A glutamate set among tyrosines marks the site studied here on a putative gamma-glutamylcyclotransferase from Rhodospirillales. The binder is a nanobody, and each round mutates the best design so far, called the parent sequence. All structures and binding effects are computed, not measured.

Target sequence: MADAEQPAGGTVTMAFFFYGTLMDSKVLARIAGETVSPACMETAIIEGYRRVYVAGAWYPMLVAAAGGRVEGRLVHGLGRRAADAIVRYEGGGYVQRQVTVETASRGPVPAWTFMARPGVEASAEEWRLDSWRRRHKKRYLRLTEAGLEE

Starting nanobody: EVQLQASGGGFVQPGGSLRLSCAASGYTLGYFSVGWFRQAPGKEREFVSAIGSSGLGGTYYADSVKGRFTISRDNSKNTVYLQMNSLRAEDTATYYCAPFPGGIGKLLLGPYDYWGQGTQVTVSS

Structure prediction before any mutation:
């Protein structure tokens, strides 16, 4: 295919696909250090995976599953500082990888996502955002309001 | 199977010091954040301190231990340390460490279910 024009430095040009806690707009804003406009977000699906808890944790990972589909959030327009903060939030046990996600607006598109490294144990239990919101979100937002310093 | 081993607890008088160790075998601990937690009898397990994965994050402390405890890591020994100074009776607890594949911001989403054995710290006159 023809060469794509490279973007100017300081702007992240490829969207991020979030399938876990960063699908929540308040959590995303807290971690990114900025409010992300709804106009920069859309529902997207990654195929070939299931979303499960990391064993012993309250946050998820993707595991390969033939025929599986995971709904998540595609987010455009994040700045460099926000993207760096997201990498720190995801941590060294996850690796940023390019994937293809399905969107209603444009069909398949490339995106960055965070895949657990080999050796991070999956549980069998499906992770759901609504369960996480019900059980943990209020406590998490309270704990992170004043306590995290880099 | 991968676990962290917490050690270094003991009996100490108020004002004394202890250094706890959290060592891993079978994997590279530097990829992980490590959190220290403690639990006294009849109380919920509480966060004490955390250190981010190598190259990605800093250190964090609960208000009750700031200025008295220092967390550090030595990747050549695959070990995280918690230096506890100026110990008080309320620091008496079983101390646990746990690895987190996510960053420090994720560790506050809840601890692992797999805590391993803790190390007892007893501060008494």
């Amino acid at each position: 295919m023809a060469d794509a024009e490279q973007p100017a430095g300081g702007t992240v040009t490829m969207a991020f696909f979030f399938y876990g806690t960063l699908m929540d707009s308040k959590v995303l804003a807290r971690i990114a250090g900025e409010t992300v406009s709804p106009a920069c977000m859309e529902t997207a699906i990654i195929e070939g995976y299931r979303r499960v808890y990391v064993a012993g944790a309250w946050y998820p990972m993707l595991v390969a599953a033939a025929g599986g589909r995971v709904e998540g959030r595609l987010v455009h327009g994040l700045g460099r500082r926000a993207a760096d903060a997201i990498v720190r939030y995801e941590g060294g046990g996850y690796v940023q990888r390019q994937v293809t996600v399905e969107t209603a607006s444009r069909g398949p598109v490339p995106a960055w996502t965070f895949m657990a490294r080999p050796g991070v144990e999956a549980s069998a239990e499906e992770w759901r955002l609504d369960s996480w919101r019900r059980r943990h979100k209020k406590r998490y937002l309270r704990l992170t309001e004043a306590g995290l310093e880099e | 199977e991968v676990q962290l081993q917490a050690s270094g607890g003991g009996f100490v008088q108020p004002g004394g010091s202890l250094r706890l160790s959290c060592a891993a075998s079978g994997y590279t601990l530097g990829y992980f954040s490590v959190g220290w937690f403690r639990q006294a009898p009849g109380k919920e397990r509480e966060f004490v301190s955390a250190i981010g994965s190598s190259g990605l994050g800093g250190t964090y402390y609960a208000d009750s231990v700031k200025g008295r405890f220092t967390i550090s890591r030595d990747n050549s020994k695959n070990t995280v340390y918690l230096q506890m100074n100026s110990l008080r009776a309320e620091d008496t607890a079983t101390y646990y460490c746990a690895p987190f594949p996510g960053g420090i911001g994720k560790l506050l989403l809840g601890p692992y279910d797999y805590w391993g054995q803790g190390t007892q710290v007893t501060v008494s006159s």

Numbering is sequential along each chain and follows no antibody scheme. In the starting model, CDR3 supplies most of the interface. Its Lys106 forms a salt bridge with that glutamate, target Glu90, and lies against target Tyr59 and Tyr89.

Round 1 tests Tyr31Arg/Phe32Ile in CDR1, and predicted affinity falls sharply relative to the starting design. Binder Tyr31 shares a backbone hydrogen bond with target Gly93 and rests on target Arg117, while binder Phe32 meets target Val120. The variant cannot be placed reliably on the target. One or both rings may help seat the loop, and both are retained.

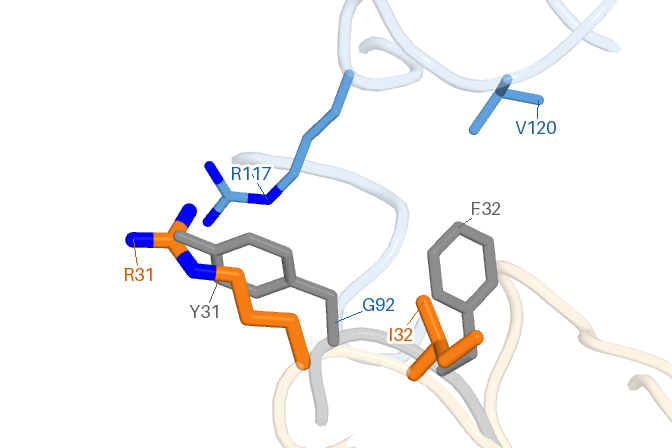
Tyr31Arg/Phe32Ile near target Gly92, Arg117 and Val120, with old side chains gray, new ones orange and target residues blue. The close-ups each come from a single predicted structure, whose polar contacts are dashed; the description keeps to bonds found in a majority of the models.

For Lys106Arg in CDR3, round 2 predicts higher affinity than for the parent sequence. Arginine keeps the salt bridge to target Glu90 and the packing against Tyr59 and Tyr89. It also reaches target Tyr94 and hydrogen-bonds to the backbone of Tyr89 and Glu90. Its broad guanidinium group plausibly suits this pocket by offering more hydrogen-bond donors with the same charge. The mutation is carried forward.

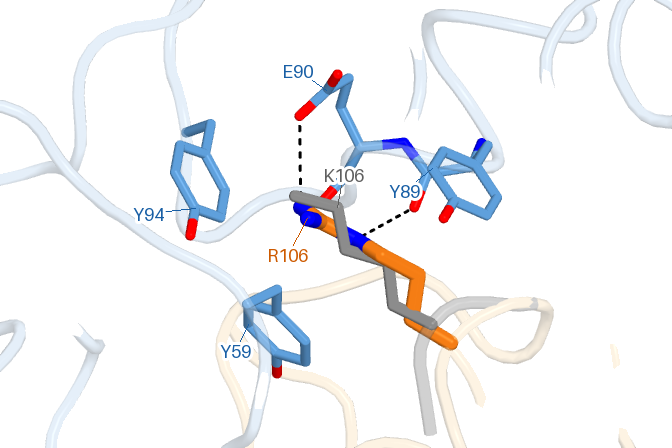
Lys106Arg among target Tyr59, Tyr89, Glu90 and Tyr94.

Round 3 changes CDR3 by Gly103Asp, and modelled binding is severely impaired. The glycine pairs its backbone with that of target Tyr89 and Glu90, whereas the variant has no dependable pose. Such a close approach probably leaves little room for a side chain, and a carboxylate near Glu90 could add repulsion. Glycine stays.

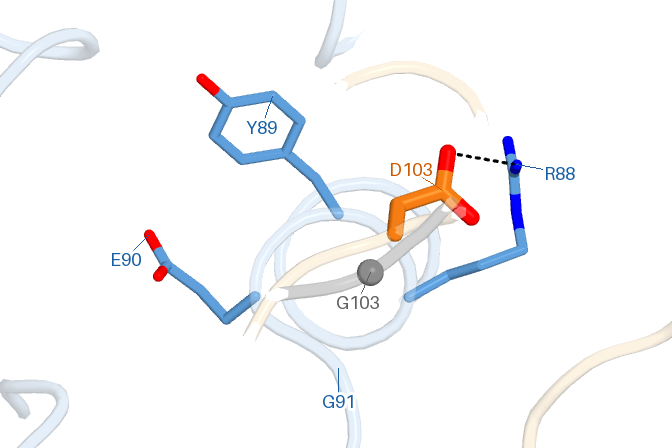
Gly103Asp beside target Arg88, Tyr89, Glu90 and Gly91.

In round 4, Gly102Lys/Tyr112Leu yields a binder expected to grip the target far less firmly. In the parent CDR3, the Gly102 backbone hydrogen-bonds to target Tyr59, and Tyr112 bonds to the backbone of target Gly56 while leaning on Trp58. No trustworthy complex emerges to show which mutation is responsible, and neither is kept.

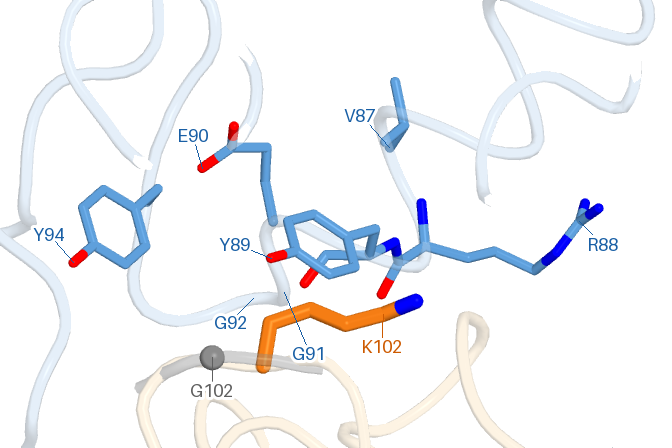
Gly102Lys, laid onto the earlier design's pose, near target Tyr89, Glu90 and Tyr94.

Round 5 introduces Leu56Thr/Tyr114Asn, which greatly lowers computed affinity. Binder Leu56 in CDR2 touches target Gly91, while Tyr114 in CDR3 has no lasting target contact. The variant's placement is uncertain, and these sparse contacts do not explain so large a loss. The parent sequence stands.

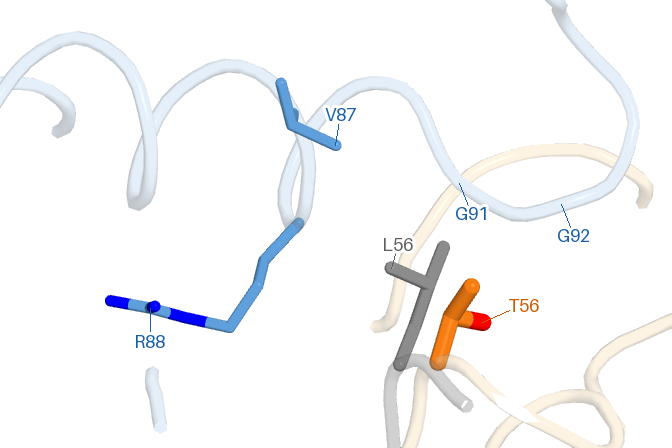
Leu56Thr near target Val87, Arg88, Gly91 and Gly92.

With Tyr112Val alone, in round 6, predicted affinity is lower than that of the parent sequence. Valine preserves the backbone bond to target Gly56 and sits against Gly56, Ala57 and Trp58, so local contacts do not account for the decline. Elsewhere, binder Leu108 loses target Leu148, which may reflect a shift of the loop. The mutation is dropped.

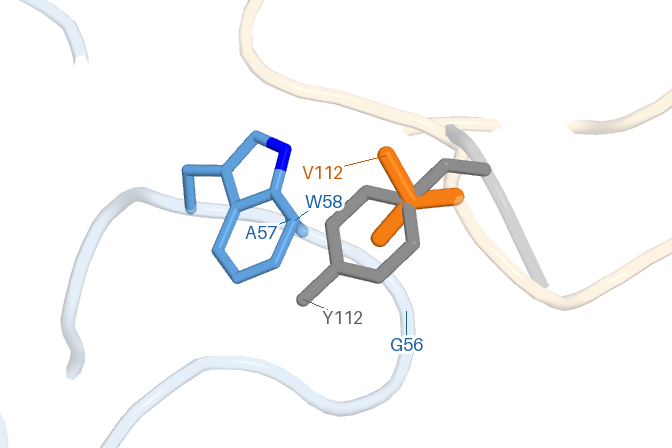
Tyr112Val with target Gly56, Ala57 and Trp58.

Round 7 alters CDR3 by Pro111Ala, and a large impairment of modelled binding follows. Proline only grazes target Gly56, whereas alanine bonds to its backbone and also contacts Trp58. However, binder Gly105 loses its hydrogen bond to target Tyr140, and binder Leu109 and Asp113 part from target Trp132 and Gly56, respectively. The rigid proline may therefore shape the loop for its neighbours, and it is retained.

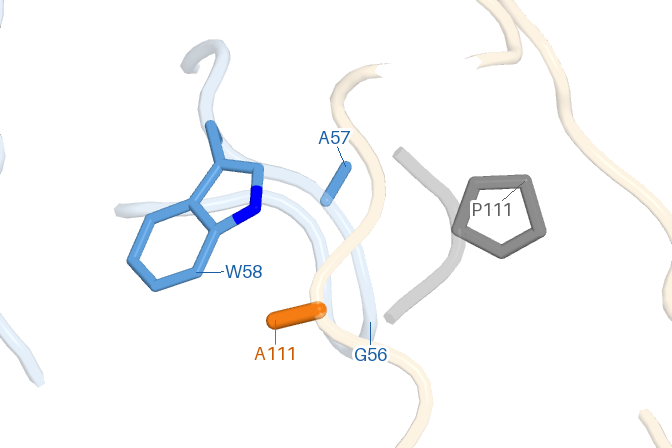
Pro111Ala near target Gly56, Ala57 and Trp58, with the old binder laid onto the new pose.

Ser53Pro/Arg106Phe, in round 8, gives a binder predicted to hold the target much more weakly. Ser53 in the parent CDR2 hydrogen-bonds to the backbone of target Gly92, and binder Arg106 pairs with target Glu90. Proline lacks the hydroxyl and phenylalanine lacks the charge, so either could contribute. The variant finds no reliable pose and is discarded.

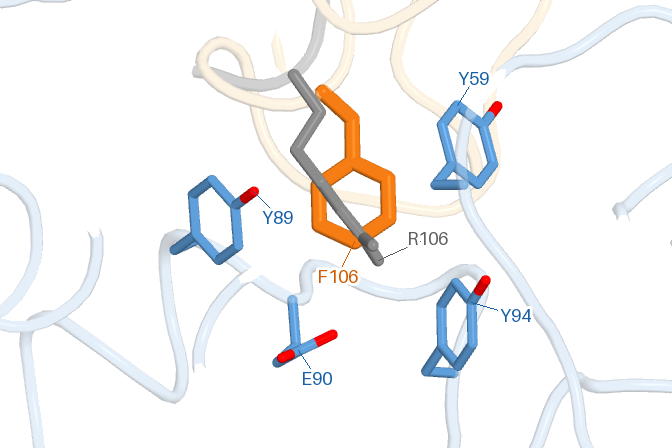
Arg106Phe among target Tyr59, Tyr89, Glu90 and Tyr94.

Round 9 tests Gly105Leu/Tyr112Arg in CDR3, and computed affinity rises. Binder Leu105 keeps the backbone hydrogen bond to target Tyr140 and adds nonpolar contact with Leu148. Binder Arg112 retains the bond to target Gly56, extends its packing from Trp58 to Tyr53, Gly56 and Ala57, and forms a salt bridge with Glu125. These gains apparently outweigh the nearby positive charge of target Arg135 and hydrogen bonds lost at binder Ser53, Arg106 and Leu109. The mutations cannot be credited separately, and both enter the parent sequence.

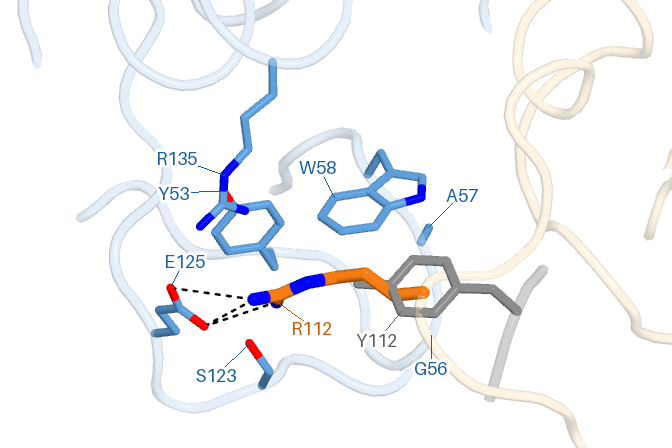
Tyr112Arg with target Tyr53, Gly56, Trp58, Glu125 and Arg135.

For Leu109Arg/Arg112Pro, round 10 predicts far lower affinity. Leu109 in the parent CDR3 nestles against target Trp58, His136, Arg139 and Tyr140, where another positive charge may be unwelcome. Proline at binder position 112 can supply neither a salt bridge nor a backbone NH. Without a credible pose the two explanations remain open, and the pair is rejected.

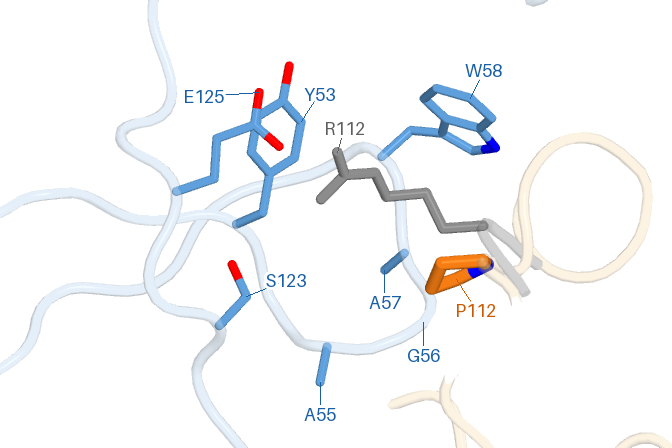
Arg112Pro near target Tyr53, Gly56, Trp58 and Glu125.

Round 11 changes the binder by Gly102Val/Arg106Lys, and modelled binding is greatly enhanced. Binder Val102 trades a backbone hydrogen bond to target Tyr59 for packing against Tyr59 and Tyr94. Binder Lys106 keeps the salt bridge to target Glu90 but gives up the bond to its backbone. Binder Leu105 now reaches target Ile31 and Tyr89, and framework Tyr60 bonds to the backbone of target Leu143, while binder Tyr31 and Leu56 lose contacts. Since arginine outperforms lysine in round 2, valine may either offset the reversion or fit better beside the slimmer lysine. Both mutations are carried forward.

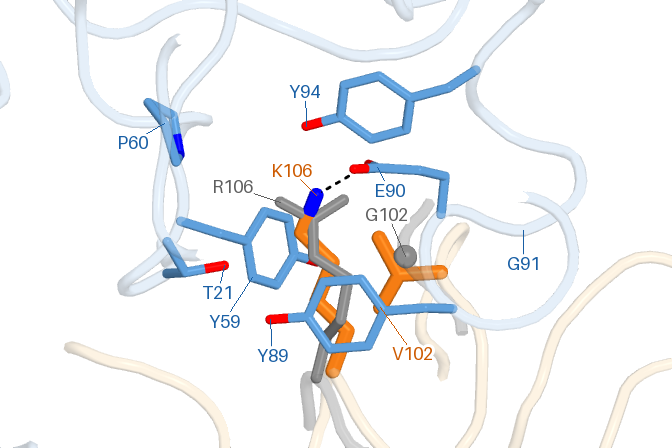
Gly102Val/Arg106Lys among target Tyr59, Tyr89, Glu90 and Tyr94.

In round 12, Pro101His/Arg112Pro yields a much looser predicted grip. His101 in CDR3 preserves proline's contacts with target Gly93 and Val120 and adds a backbone bond to Gly92. Binder Pro112 merely brushes target Gly56, forfeiting arginine's packing, backbone bond and salt bridge to Glu125. The contacts point toward position 112, although this pair does not isolate it. Neither mutation is kept.

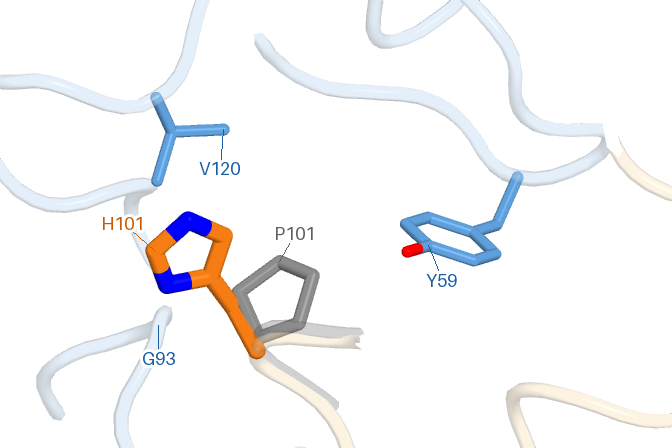
Pro101His beside target Tyr59, Gly93 and Val120.

Round 13 introduces Gly103Phe, and computed affinity drops steeply. The parent glycine shares a backbone hydrogen bond with target Tyr89, while the variant has no well-defined position on the target. An aromatic and an acidic replacement both fare badly, suggesting that this position needs glycine's small size or backbone freedom. The parent sequence is unchanged.

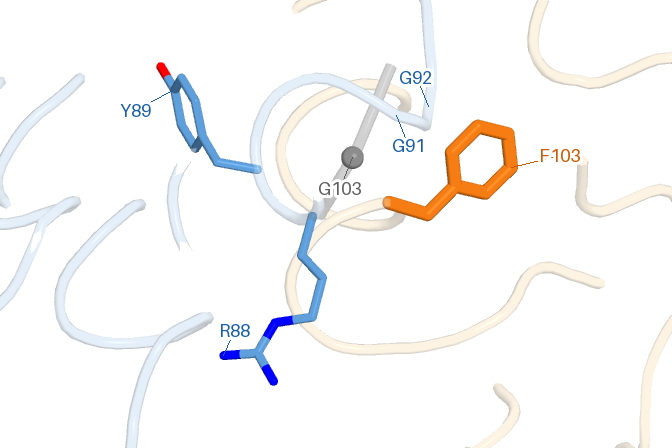
Gly103Phe near target Arg88, Tyr89, Gly91 and Gly92.

With Leu105Phe/Leu108Val, in round 14, expected affinity is far below that of the parent sequence. In CDR3, Leu105 fits against target Ile31 and Tyr89, and Leu108 against the helical target residues Tyr140, Leu143 and Thr144. Phenylalanine may crowd the first patch, or valine may fall short of the second, but no reliable pose is available to tell. Both leucines remain.

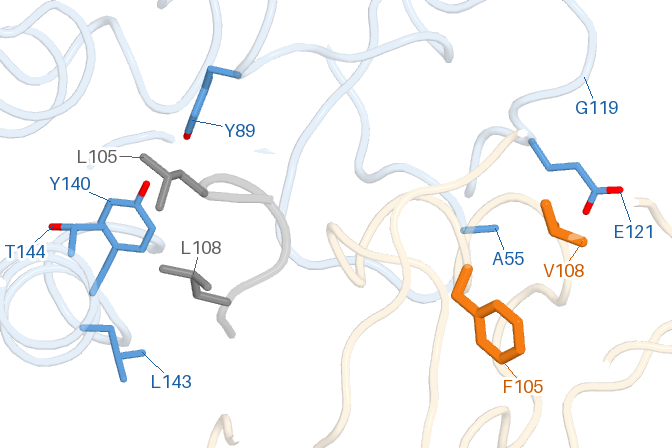
Leu105Phe/Leu108Val, laid onto the earlier design's pose, with target Tyr89, Tyr140, Leu143 and Thr144.

Round 15 alters the binder by Lys106Trp, which strongly impairs predicted binding. Lysine lays its aliphatic stem against target Tyr59 and Tyr89 and offers its charge to Glu90. The tryptophan variant gives no convincing complex, probably because a bulky, neutral ring cannot play both roles. Lysine is kept.

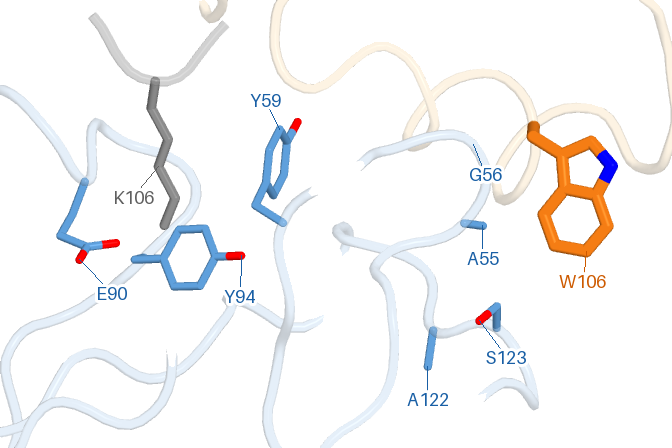
Lys106Trp, laid onto the earlier design's pose, near target Tyr59, Glu90 and Tyr94.

Leu56Gly/Arg112Phe, in round 16, produces a binder modelled to hold on far less firmly. Binder position 56 only skims the target before and after. Binder Phe112 makes no persistent contact where arginine engages target Tyr53, Trp58 and Glu125, and binder Leu109 loses target His136. The missing arginine is the likelier cause, though it is not tested alone. Both mutations are set aside.

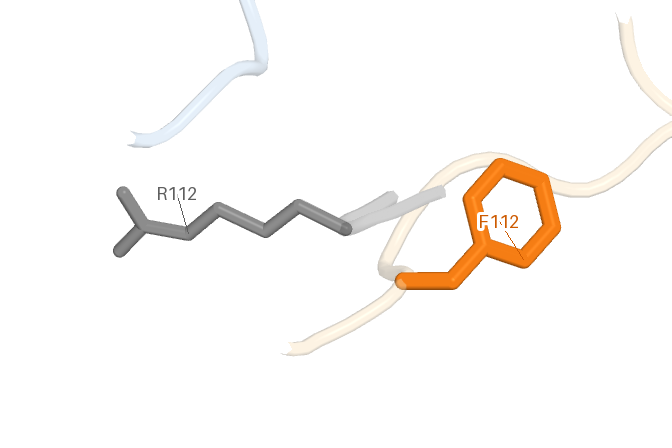
Arg112Phe, with the old binder laid onto the new pose and no target residue close enough to be drawn.

The best design overall comes from round 11 and is predicted to bind far better than the start, with a confidently modelled interface. It carries Gly102Val/Gly105Leu/Tyr112Arg, position 106 having returned to lysine.

Final nanobody: EVQLQASGGGFVQPGGSLRLSCAASGYTLGYFSVGWFRQAPGKEREFVSAIGSSGLGGTYYADSVKGRFTISRDNSKNTVYLQMNSLRAEDTATYYCAPFPVGILKLLLGPRDYWGQGTQVTVSS

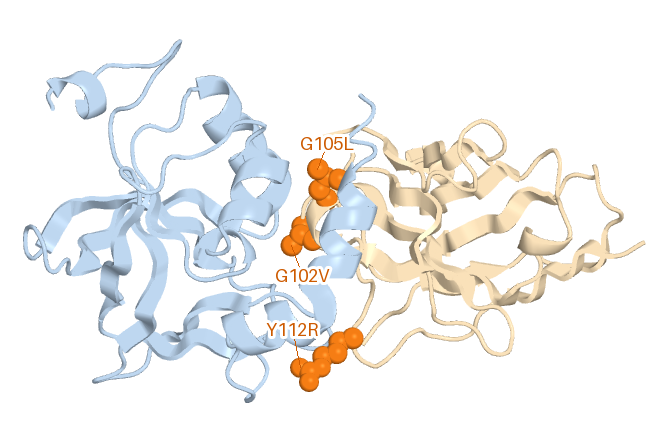
The whole final complex, with the target pale blue, the binder pale orange and side chains that differ from the start as orange spheres.

Against this target, the predictions favor a CDR3 that combines long, positive side chains with aliphatic packing. Binder position 106 calls for lysine or arginine to reach target Glu90 between the tyrosines, and position 112 for arginine to lie along target Trp58 and pair with Glu125. Valine at binder position 102 and leucine at 105 suit the nonpolar surface around target Tyr59, Tyr94, Tyr89 and Ile31, though the evidence for them and for Arg112 comes from paired mutations. Binder Leu108 and Leu109 cover the helical surface around target Tyr140. Framework Tyr60 and Lys66 add support at the target's C-terminal tail, the latter through a salt bridge with Glu149.

The predictions also favor keeping binder Gly103 for close backbone pairing and Pro111, probably for loop shape. They argue against a large or acidic side chain at 103, a neutral aromatic at 106 and valine at 112. Less directly, they discourage giving up Arg112, altering the contacting CDR3 leucines or replacing binder Tyr31 and Phe32 together.